Researcher: The target is an SMc04008-like domain-containing protein: MDDQTRLELEAAAFRTLRAHLMEKRADVQNIDMMNLAGFCRNCLSRWVQEAANARGIEMSKEDAREMFYGMPYDDWKAQNQTEASADQQAAFTKSFAENVGPKD

The starting design is an 83-residue minibinder: SRELRREARRKFAEFAELFLKNYKAISPSPELKAKFEEFKAALIALLKERGTEEDKRIIEALEKFDANDGEELLFYYWEAMSQ

Predicted starting complex, target first:
Amino acid sequence: MDDQTRLELEAAAFRTLRAHLMEKRADVQNIDMMNLAGFCRNCLSRWVQEAANARGIEMSKEDAREMFYGMPYDDWKAQNQTEASADQQAAFTKSFAENVGPKD
Amino acid sequence: SRELRREARRKFAEFAELFLKNYKAISPSPELKAKFEEFKAALIALLKERGTEEDKRIIEALEKFDANDGEELLFYYWEAMSQ
């Protein structure tokens, strides 16, 4: 497989991932993603920004977030982000303790 | 060093508690900003001591973060501490 085809396949998969998170599962909170897998929508947008900057394309974090979310991030947060529940906070403590806790 | 890892964990816990308590807030409070910077500094100190090429790349990213980047800081904490 050549490099151009690989890039096109990776881009197609990323577009599907983004569409799923933003159009079908906007109910999934960023904290839920962090608790499950250690990253979230803000991480994904940051990775796009970092890739752009590495290639000499100027992109601010606000630009990258707006591109990923389809609106200014503060607006998306106001519409979709909820208080972290006691269960979500407990899941956070468990997830990080299990994956990055003390290695006694 | 163990001391630097323990300090990073302590600052993580302080930041994370406040971050989750105020998860819906649009803008970080001054207190959250302070905890963010303390946590970032502690993580950077640990990574400088370790000194791997990946650690140096992570430091470069962290130096560009501000308190609106809480999840990204937690991502890099996860990456750094799981090694």
């Amino acid at each position: 497989m050549d490099d151009q085809t690989r890039l096109e396949l990776e881009a197609a998969a990323f577009r599907t991932l983004r569409a799923h998170l933003m159009e079908k599962r906007a109910d999934v909170q960023n904290i839920d993603m962090m608790n499950l897998a250690g990253f979230c929508r803000n991480c994904l947008s940051r990775w796009v920004q970092e890739a752009a900057n590495a290639r000499g394309i100027e992109m601010s974090k606000e630009d990258a977030r707006e591109m990923f979310y389809g609106m200014p991030y503060d607006d998306w947060k106001a519409q979709n982000q909820t208080e972290a529940s006691a269960d979500q906070q407990a899941a956070f403590t468990k997830s990080f303790a299990e994956n990055v806790g003390p290695k006694d | 060093s163990r001391e630097l890892r323990r300090e990073a964990r302590r600052k993580f816990a302080e930041f994370a508690e406040l971050f989750l308590k105020n998860y819906k807030a649009i803008s970080p409070s001054p207190e959250l900003k302070a905890k963010f910077e303390e946590f970032k500094a502690a993580l950077i100190a640990l990574l400088k001591e370790r000194g791997t090429e990946e650690d140096k790349r992570i430091i470069e990213a962290l130096e560009k973060f501000d308190a609106n980047d809480g999840e990204e800081l937690l991502f890099y904490y996860w990456e750094a501490m799981s090694q």

Where do they meet?

Modeller: The binder's helix 1, helix 4 and loops cover a site that includes the target's aromatic Phe39, Trp47, Phe92 and Phe96 and its basic Arg46, Lys61 and Arg65. Nothing here has been made or measured; structures and binding effects are all predictions. Each mutant alters the best binder so far, the template.

Researcher: Does Glu72 to Met make a stronger binder or a weaker one?

Modeller: A predicted weaker one. In helix 4, Glu72 forms salt bridges with the target's Arg46 and Arg65. Neutral methionine cannot, which may explain why no reliable pose emerges.

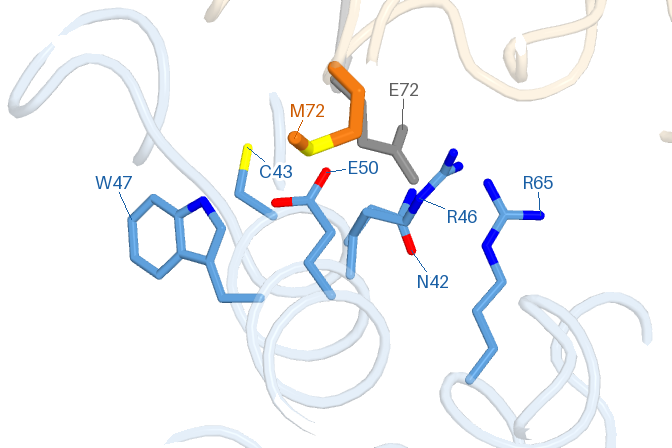
Glu72 to Met near the target's Arg46 and Arg65, with the old side chain gray, the new orange and target residues blue. The close-ups each come from a single predicted structure, whose polar contacts are dashed; the text counts only contacts that most of the models share.

Researcher: What is your verdict on Leu74 to Arg?

Modeller: A large predicted hindrance. Leu74, in helix 4, rests against the target's Phe92 and Phe96. A charge probably suits that greasy surface poorly, and the mutant's placement is uncertain.

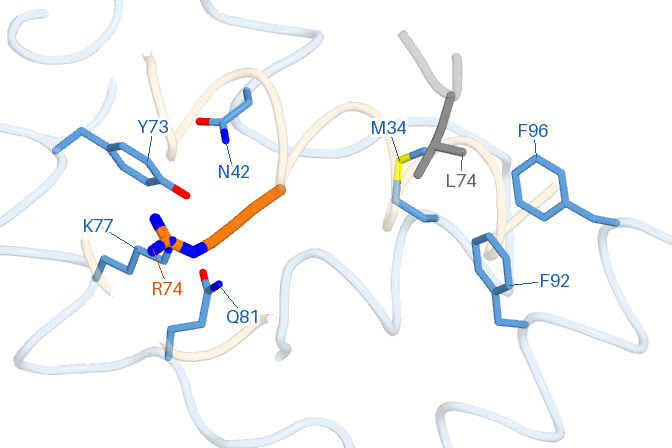
Leu74 to Arg, overlaid on the template's pose, near the target's Phe92 and Phe96.

Researcher: If I change Asp69 to Tyr, does binding go down?

Modeller: Yes, it is predicted to drop. This loop aspartate pairs with the target's Arg46, Lys61 and Arg65. Tyrosine touches the latter two without offsetting their charge, and the binder's Asp66 also loses its salt bridge.

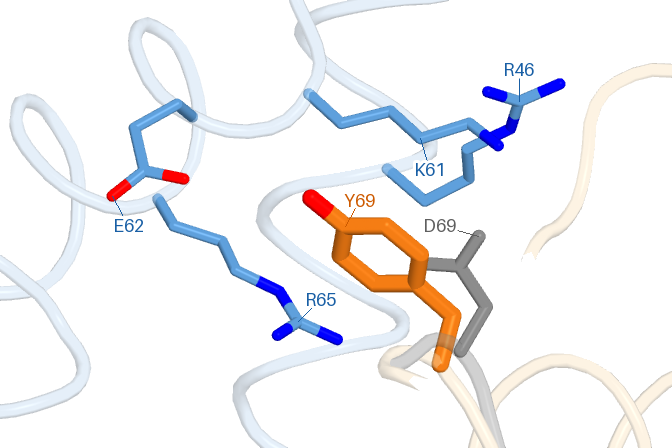
Asp69 to Tyr near the target's Arg46, Lys61 and Arg65.

Researcher: Does Phe75 to Trp leave binding unchanged?

Modeller: No, modelled binding falls. From helix 4, either ring meets the target's Phe39, Cys43 and Trp47. The contacts don't explain the loss, though tryptophan may be too bulky.

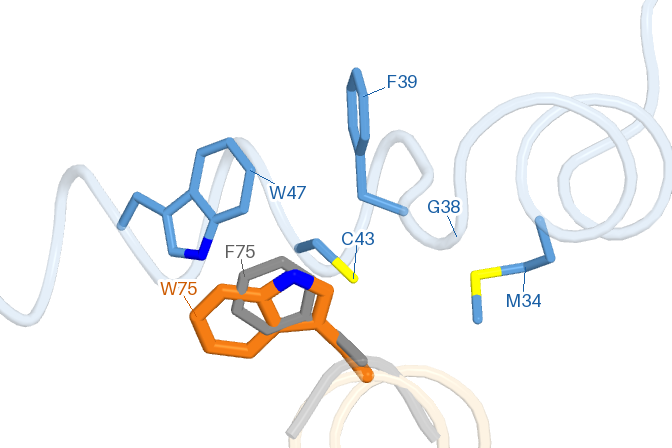
Phe75 to Trp near the target's Phe39, Cys43 and Trp47.

Researcher: Is Glu71 to Val bad news?

Modeller: Yes, predicted binding suffers badly. Glu71, in helix 4, lies against the target's Met34 and Cys40 and hydrogen-bonds to its Asn42. Valine lacks that reach and polarity, perhaps why no dependable pose is found.

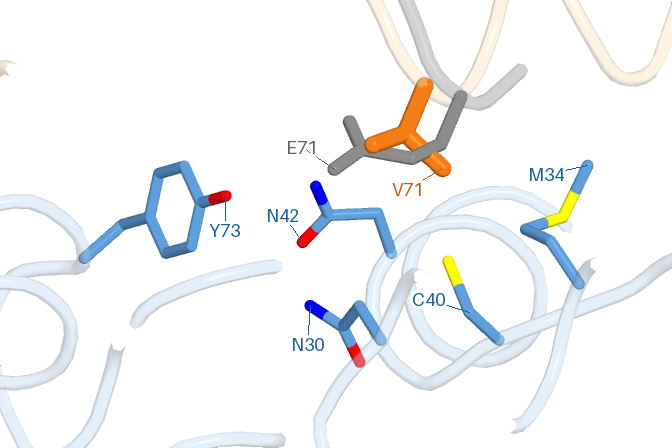
Glu71 to Val near the target's Met34, Cys40 and Asn42.

Researcher: Arg6 to Gln with Leu20 to Tyr: stronger or weaker?

Modeller: Weaker, as modelled. Both sit in helix 1. Arg6 only grazes the target's Asp104, and glutamine makes no lasting contact. Tyrosine keeps leucine's contacts with the target's Ile31, Gln89 and Phe92 and adds Ala84, but the binder's Lys24 and Ile26 lose packing. Neither mutation can be singled out.

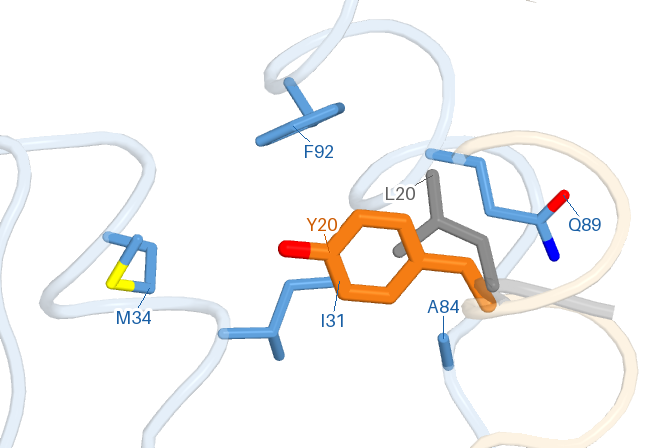
Leu20 to Tyr near the target's Ile31, Ala84, Gln89 and Phe92.

Researcher: Is Glu72 to Arg a help or a hindrance?

Modeller: A severe hindrance in the prediction, with no trustworthy pose. A positive charge replaces the acid paired with the target's Arg46 and Arg65, presumably turning attraction into repulsion.

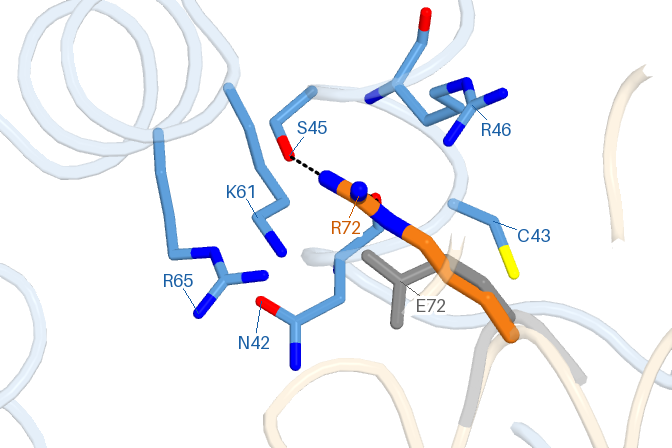
Glu72 to Arg near the target's Arg46 and Arg65.

Researcher: Does Ala16 to Val lower binding?

Modeller: No, predicted binding holds about steady. Either small hydrophobic residue touches the target's Phe92 from helix 1, so valine finds no new partner. The template keeps alanine.

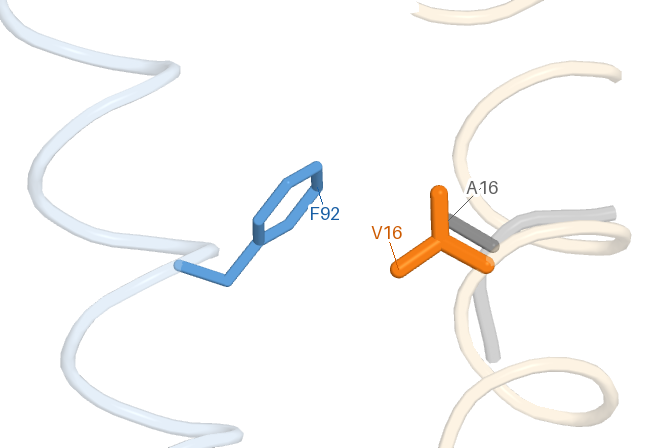
Ala16 to Val beside the target's Phe92.

Researcher: Does Glu71 to Ile with Glu72 to Ser leave binding unchanged?

Modeller: No, computed binding declines. Isoleucine extends its packing to the target's Asn30 and Ile31 but cannot hydrogen-bond to Asn42. Serine only brushes the arginines that Glu72 paired with. Either loss could be responsible.

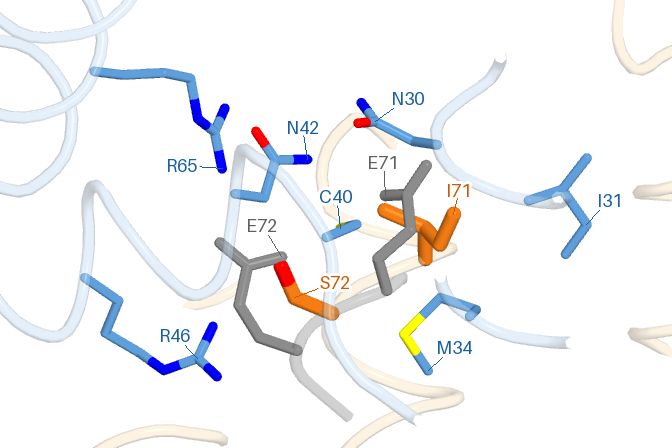
Glu71 to Ile and Glu72 to Ser near the target's Ile31, Asn42, Arg46 and Arg65.

Researcher: Is Leu20 to Met with Trp78 to Arg bad news?

Modeller: No, the prediction is about neutral, so the template stays. Methionine keeps leucine's partners and adds the target's Gln88. In helix 4, arginine retains tryptophan's contact with the target's Phe96 but trades Asn99 and Val100 for hydrogen bonds to Ser95 and the Met34 backbone. Gains and losses may cancel.

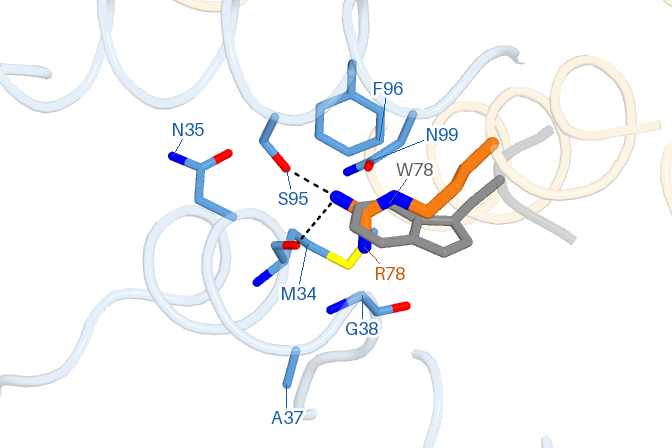
Trp78 to Arg near the target's Met34, Ser95, Phe96 and Asn99.

Researcher: Which describes Glu72 to Asp, stronger or weaker?

Modeller: Stronger, by prediction, and it becomes the template. Aspartate keeps the salt bridges to the target's Arg46 and Arg65 while leaving Asn42. The shorter acid may fit better, although contacts elsewhere are both gained and lost.

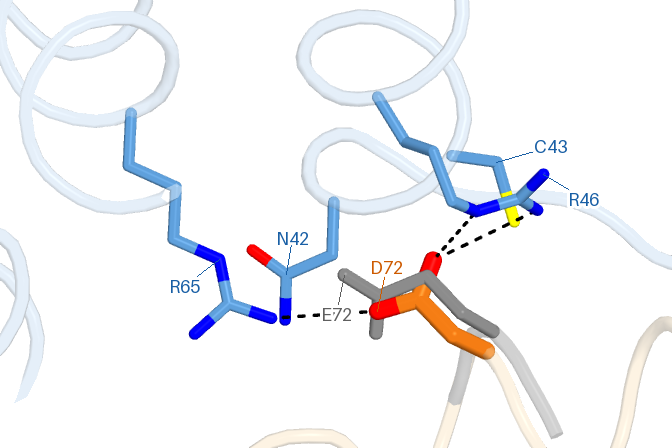
Glu72 to Asp near the target's Asn42, Arg46 and Arg65.

Researcher: And your verdict on Trp78 to Tyr?

Modeller: A predicted hindrance. In this template Trp78 lies against the target's Gly38 and Val100, whereas the smaller tyrosine scarcely reaches Val100. The binder's Arg5 and Ser82 also let go of the target's Lys103.

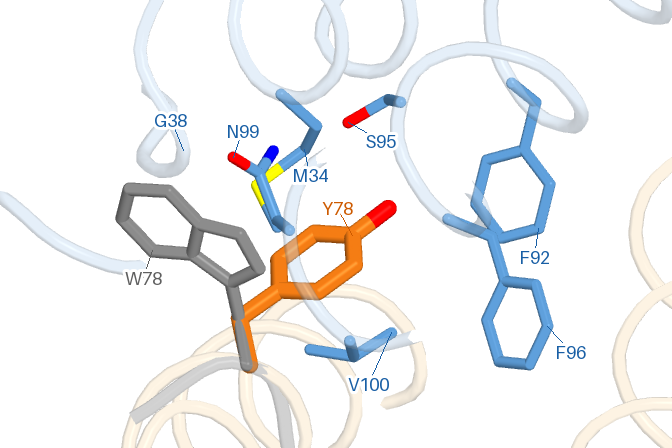
Trp78 to Tyr near the target's Gly38 and Val100.

Researcher: If I introduce Asp66 to Trp, does binding go down?

Modeller: Yes, steeply in the model, and the pose is unresolved. This loop aspartate forms a salt bridge with the target's Lys61, which a bulky neutral ring cannot replace.

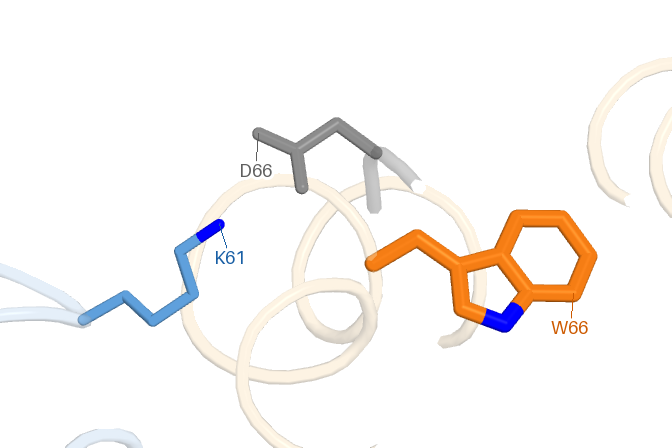
Asp66 to Trp, overlaid on the template's pose, beside the target's Lys61.

Researcher: Is binding unchanged by Phe12 to Met?

Modeller: No, predicted binding rises, making this the template. From helix 1, methionine keeps the ring's contacts with the target's Phe92 and Phe96 and adds Ala97, perhaps because it is more flexible. The binder's Arg9 also gains a hydrogen bond to the target's Pro102 backbone.

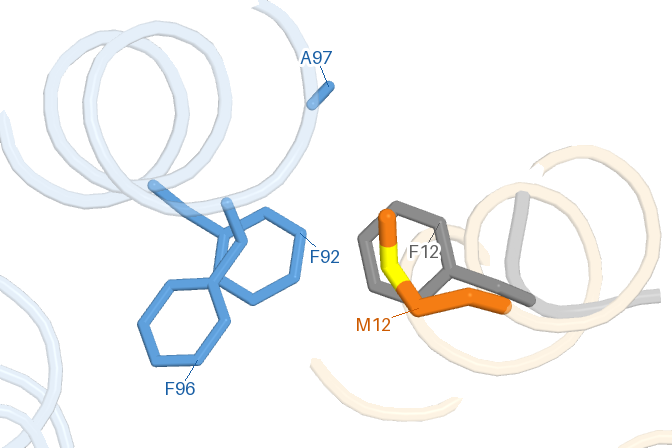
Phe12 to Met near the target's Phe92, Phe96 and Ala97.

Researcher: Is Lys24 to Ala with Trp78 to Tyr bad news?

Modeller: No, good news: modelled binding improves, and both enter the template. Loop position 24 still touches the target's Thr82 and Glu83, and position 78 its Phe96 and Val100, so the contacts offer little explanation. Tyrosine alone fared worse on an earlier template, but alanine is never tried alone, so credit stays with the pair.

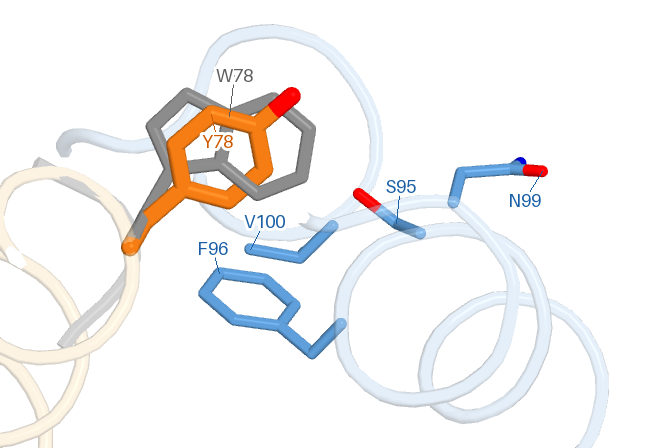
Trp78 to Tyr near the target's Phe96 and Val100.

Researcher: Is the Tyr23 to Phe mutant stronger or weaker?

Modeller: Much weaker, as computed. This loop tyrosine hydrogen-bonds to the target's Ile31 backbone, and its own backbone bonds to the target's Gln81. Phenylalanine still touches both residues but makes neither bond, suggesting that the hydroxyl anchors the loop.

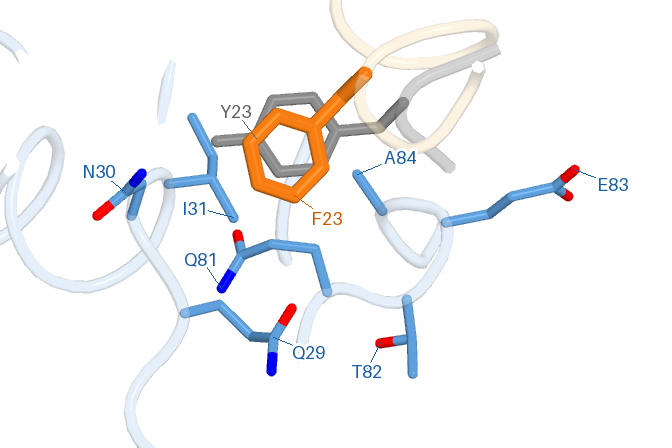
Tyr23 to Phe near the target's Ile31 and Gln81.

Researcher: Does Phe75 to Tyr help, hinder, or neither?

Modeller: Neither, by prediction. The ring still meets the target's Phe39, Cys43 and Trp47, and the hydroxyl finds no hydrogen-bond partner on the target. Phenylalanine stays.

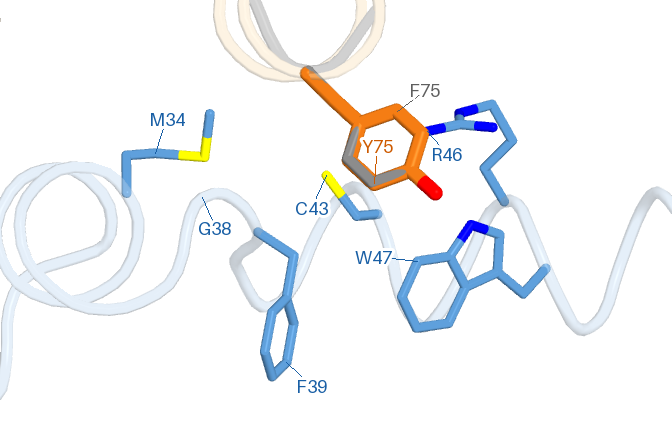
Phe75 to Tyr near the target's Phe39, Cys43 and Trp47.

Researcher: Does Leu74 to Val with Phe75 to Trp lower binding?

Modeller: Yes, predicted binding drops sharply. The shorter valine keeps the target's Phe92 but exchanges Phe96 for Met34, while tryptophan adds Arg46 to the ring's partners. Tryptophan alone was unfavorable earlier, so both may contribute.

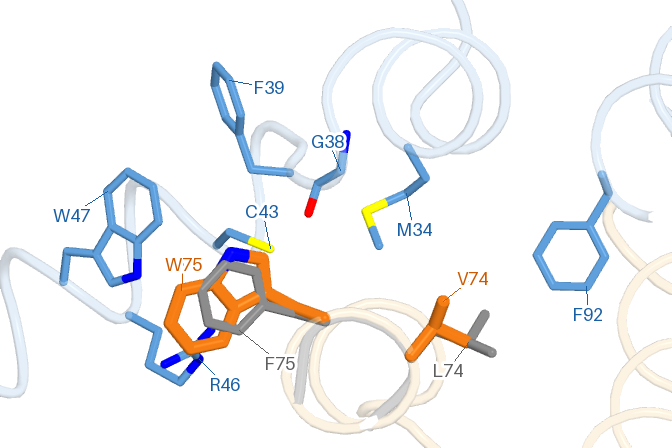
Leu74 to Val and Phe75 to Trp near the target's Met34, Phe39, Trp47 and Phe92.

Researcher: Which design is best overall?

Modeller: The one carrying Phe12 to Met, Lys24 to Ala, Glu72 to Asp and Trp78 to Tyr. It has a confidently modelled interface and is predicted to bind far better than the start.

Its sequence is: SRELRREARRKMAEFAELFLKNYAAISPSPELKAKFEEFKAALIALLKERGTEEDKRIIEALEKFDANDGEDLLFYYYEAMSQ

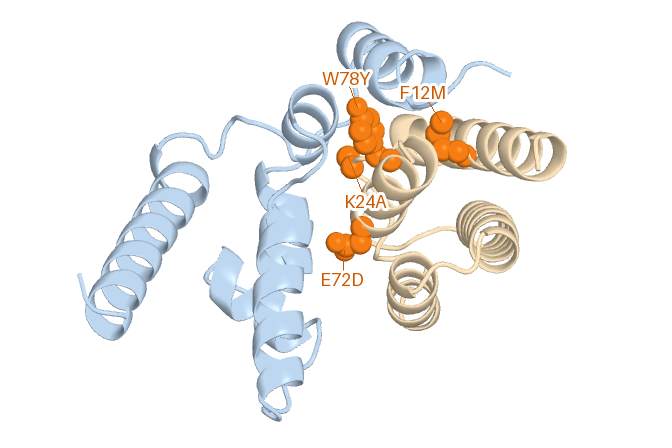
The final complex, target pale blue and binder pale orange, with side chains that differ from the start as orange spheres.

Researcher: What does this target want from a binder?

Modeller: The predictions favor acids at binder positions 66, 69 and 72, facing the target's Arg46, Lys61 and Arg65, with aspartate preferred at 72. They favor hydrophobic Met12 and Leu74 against the target's Phe92 and Phe96, and phenylalanine or tyrosine at 75 against its Phe39 and Trp47. The binder's Tyr23 and Glu71 appear to supply important hydrogen bonds. Positions 16 and 78 look more forgiving, though tyrosine at 78 is favored only alongside Ala24, with Met12 present.

The predictions argue against neutralizing or reversing those acids, putting arginine at 74 or tryptophan at 75, and stripping the polar groups from 23 or 71.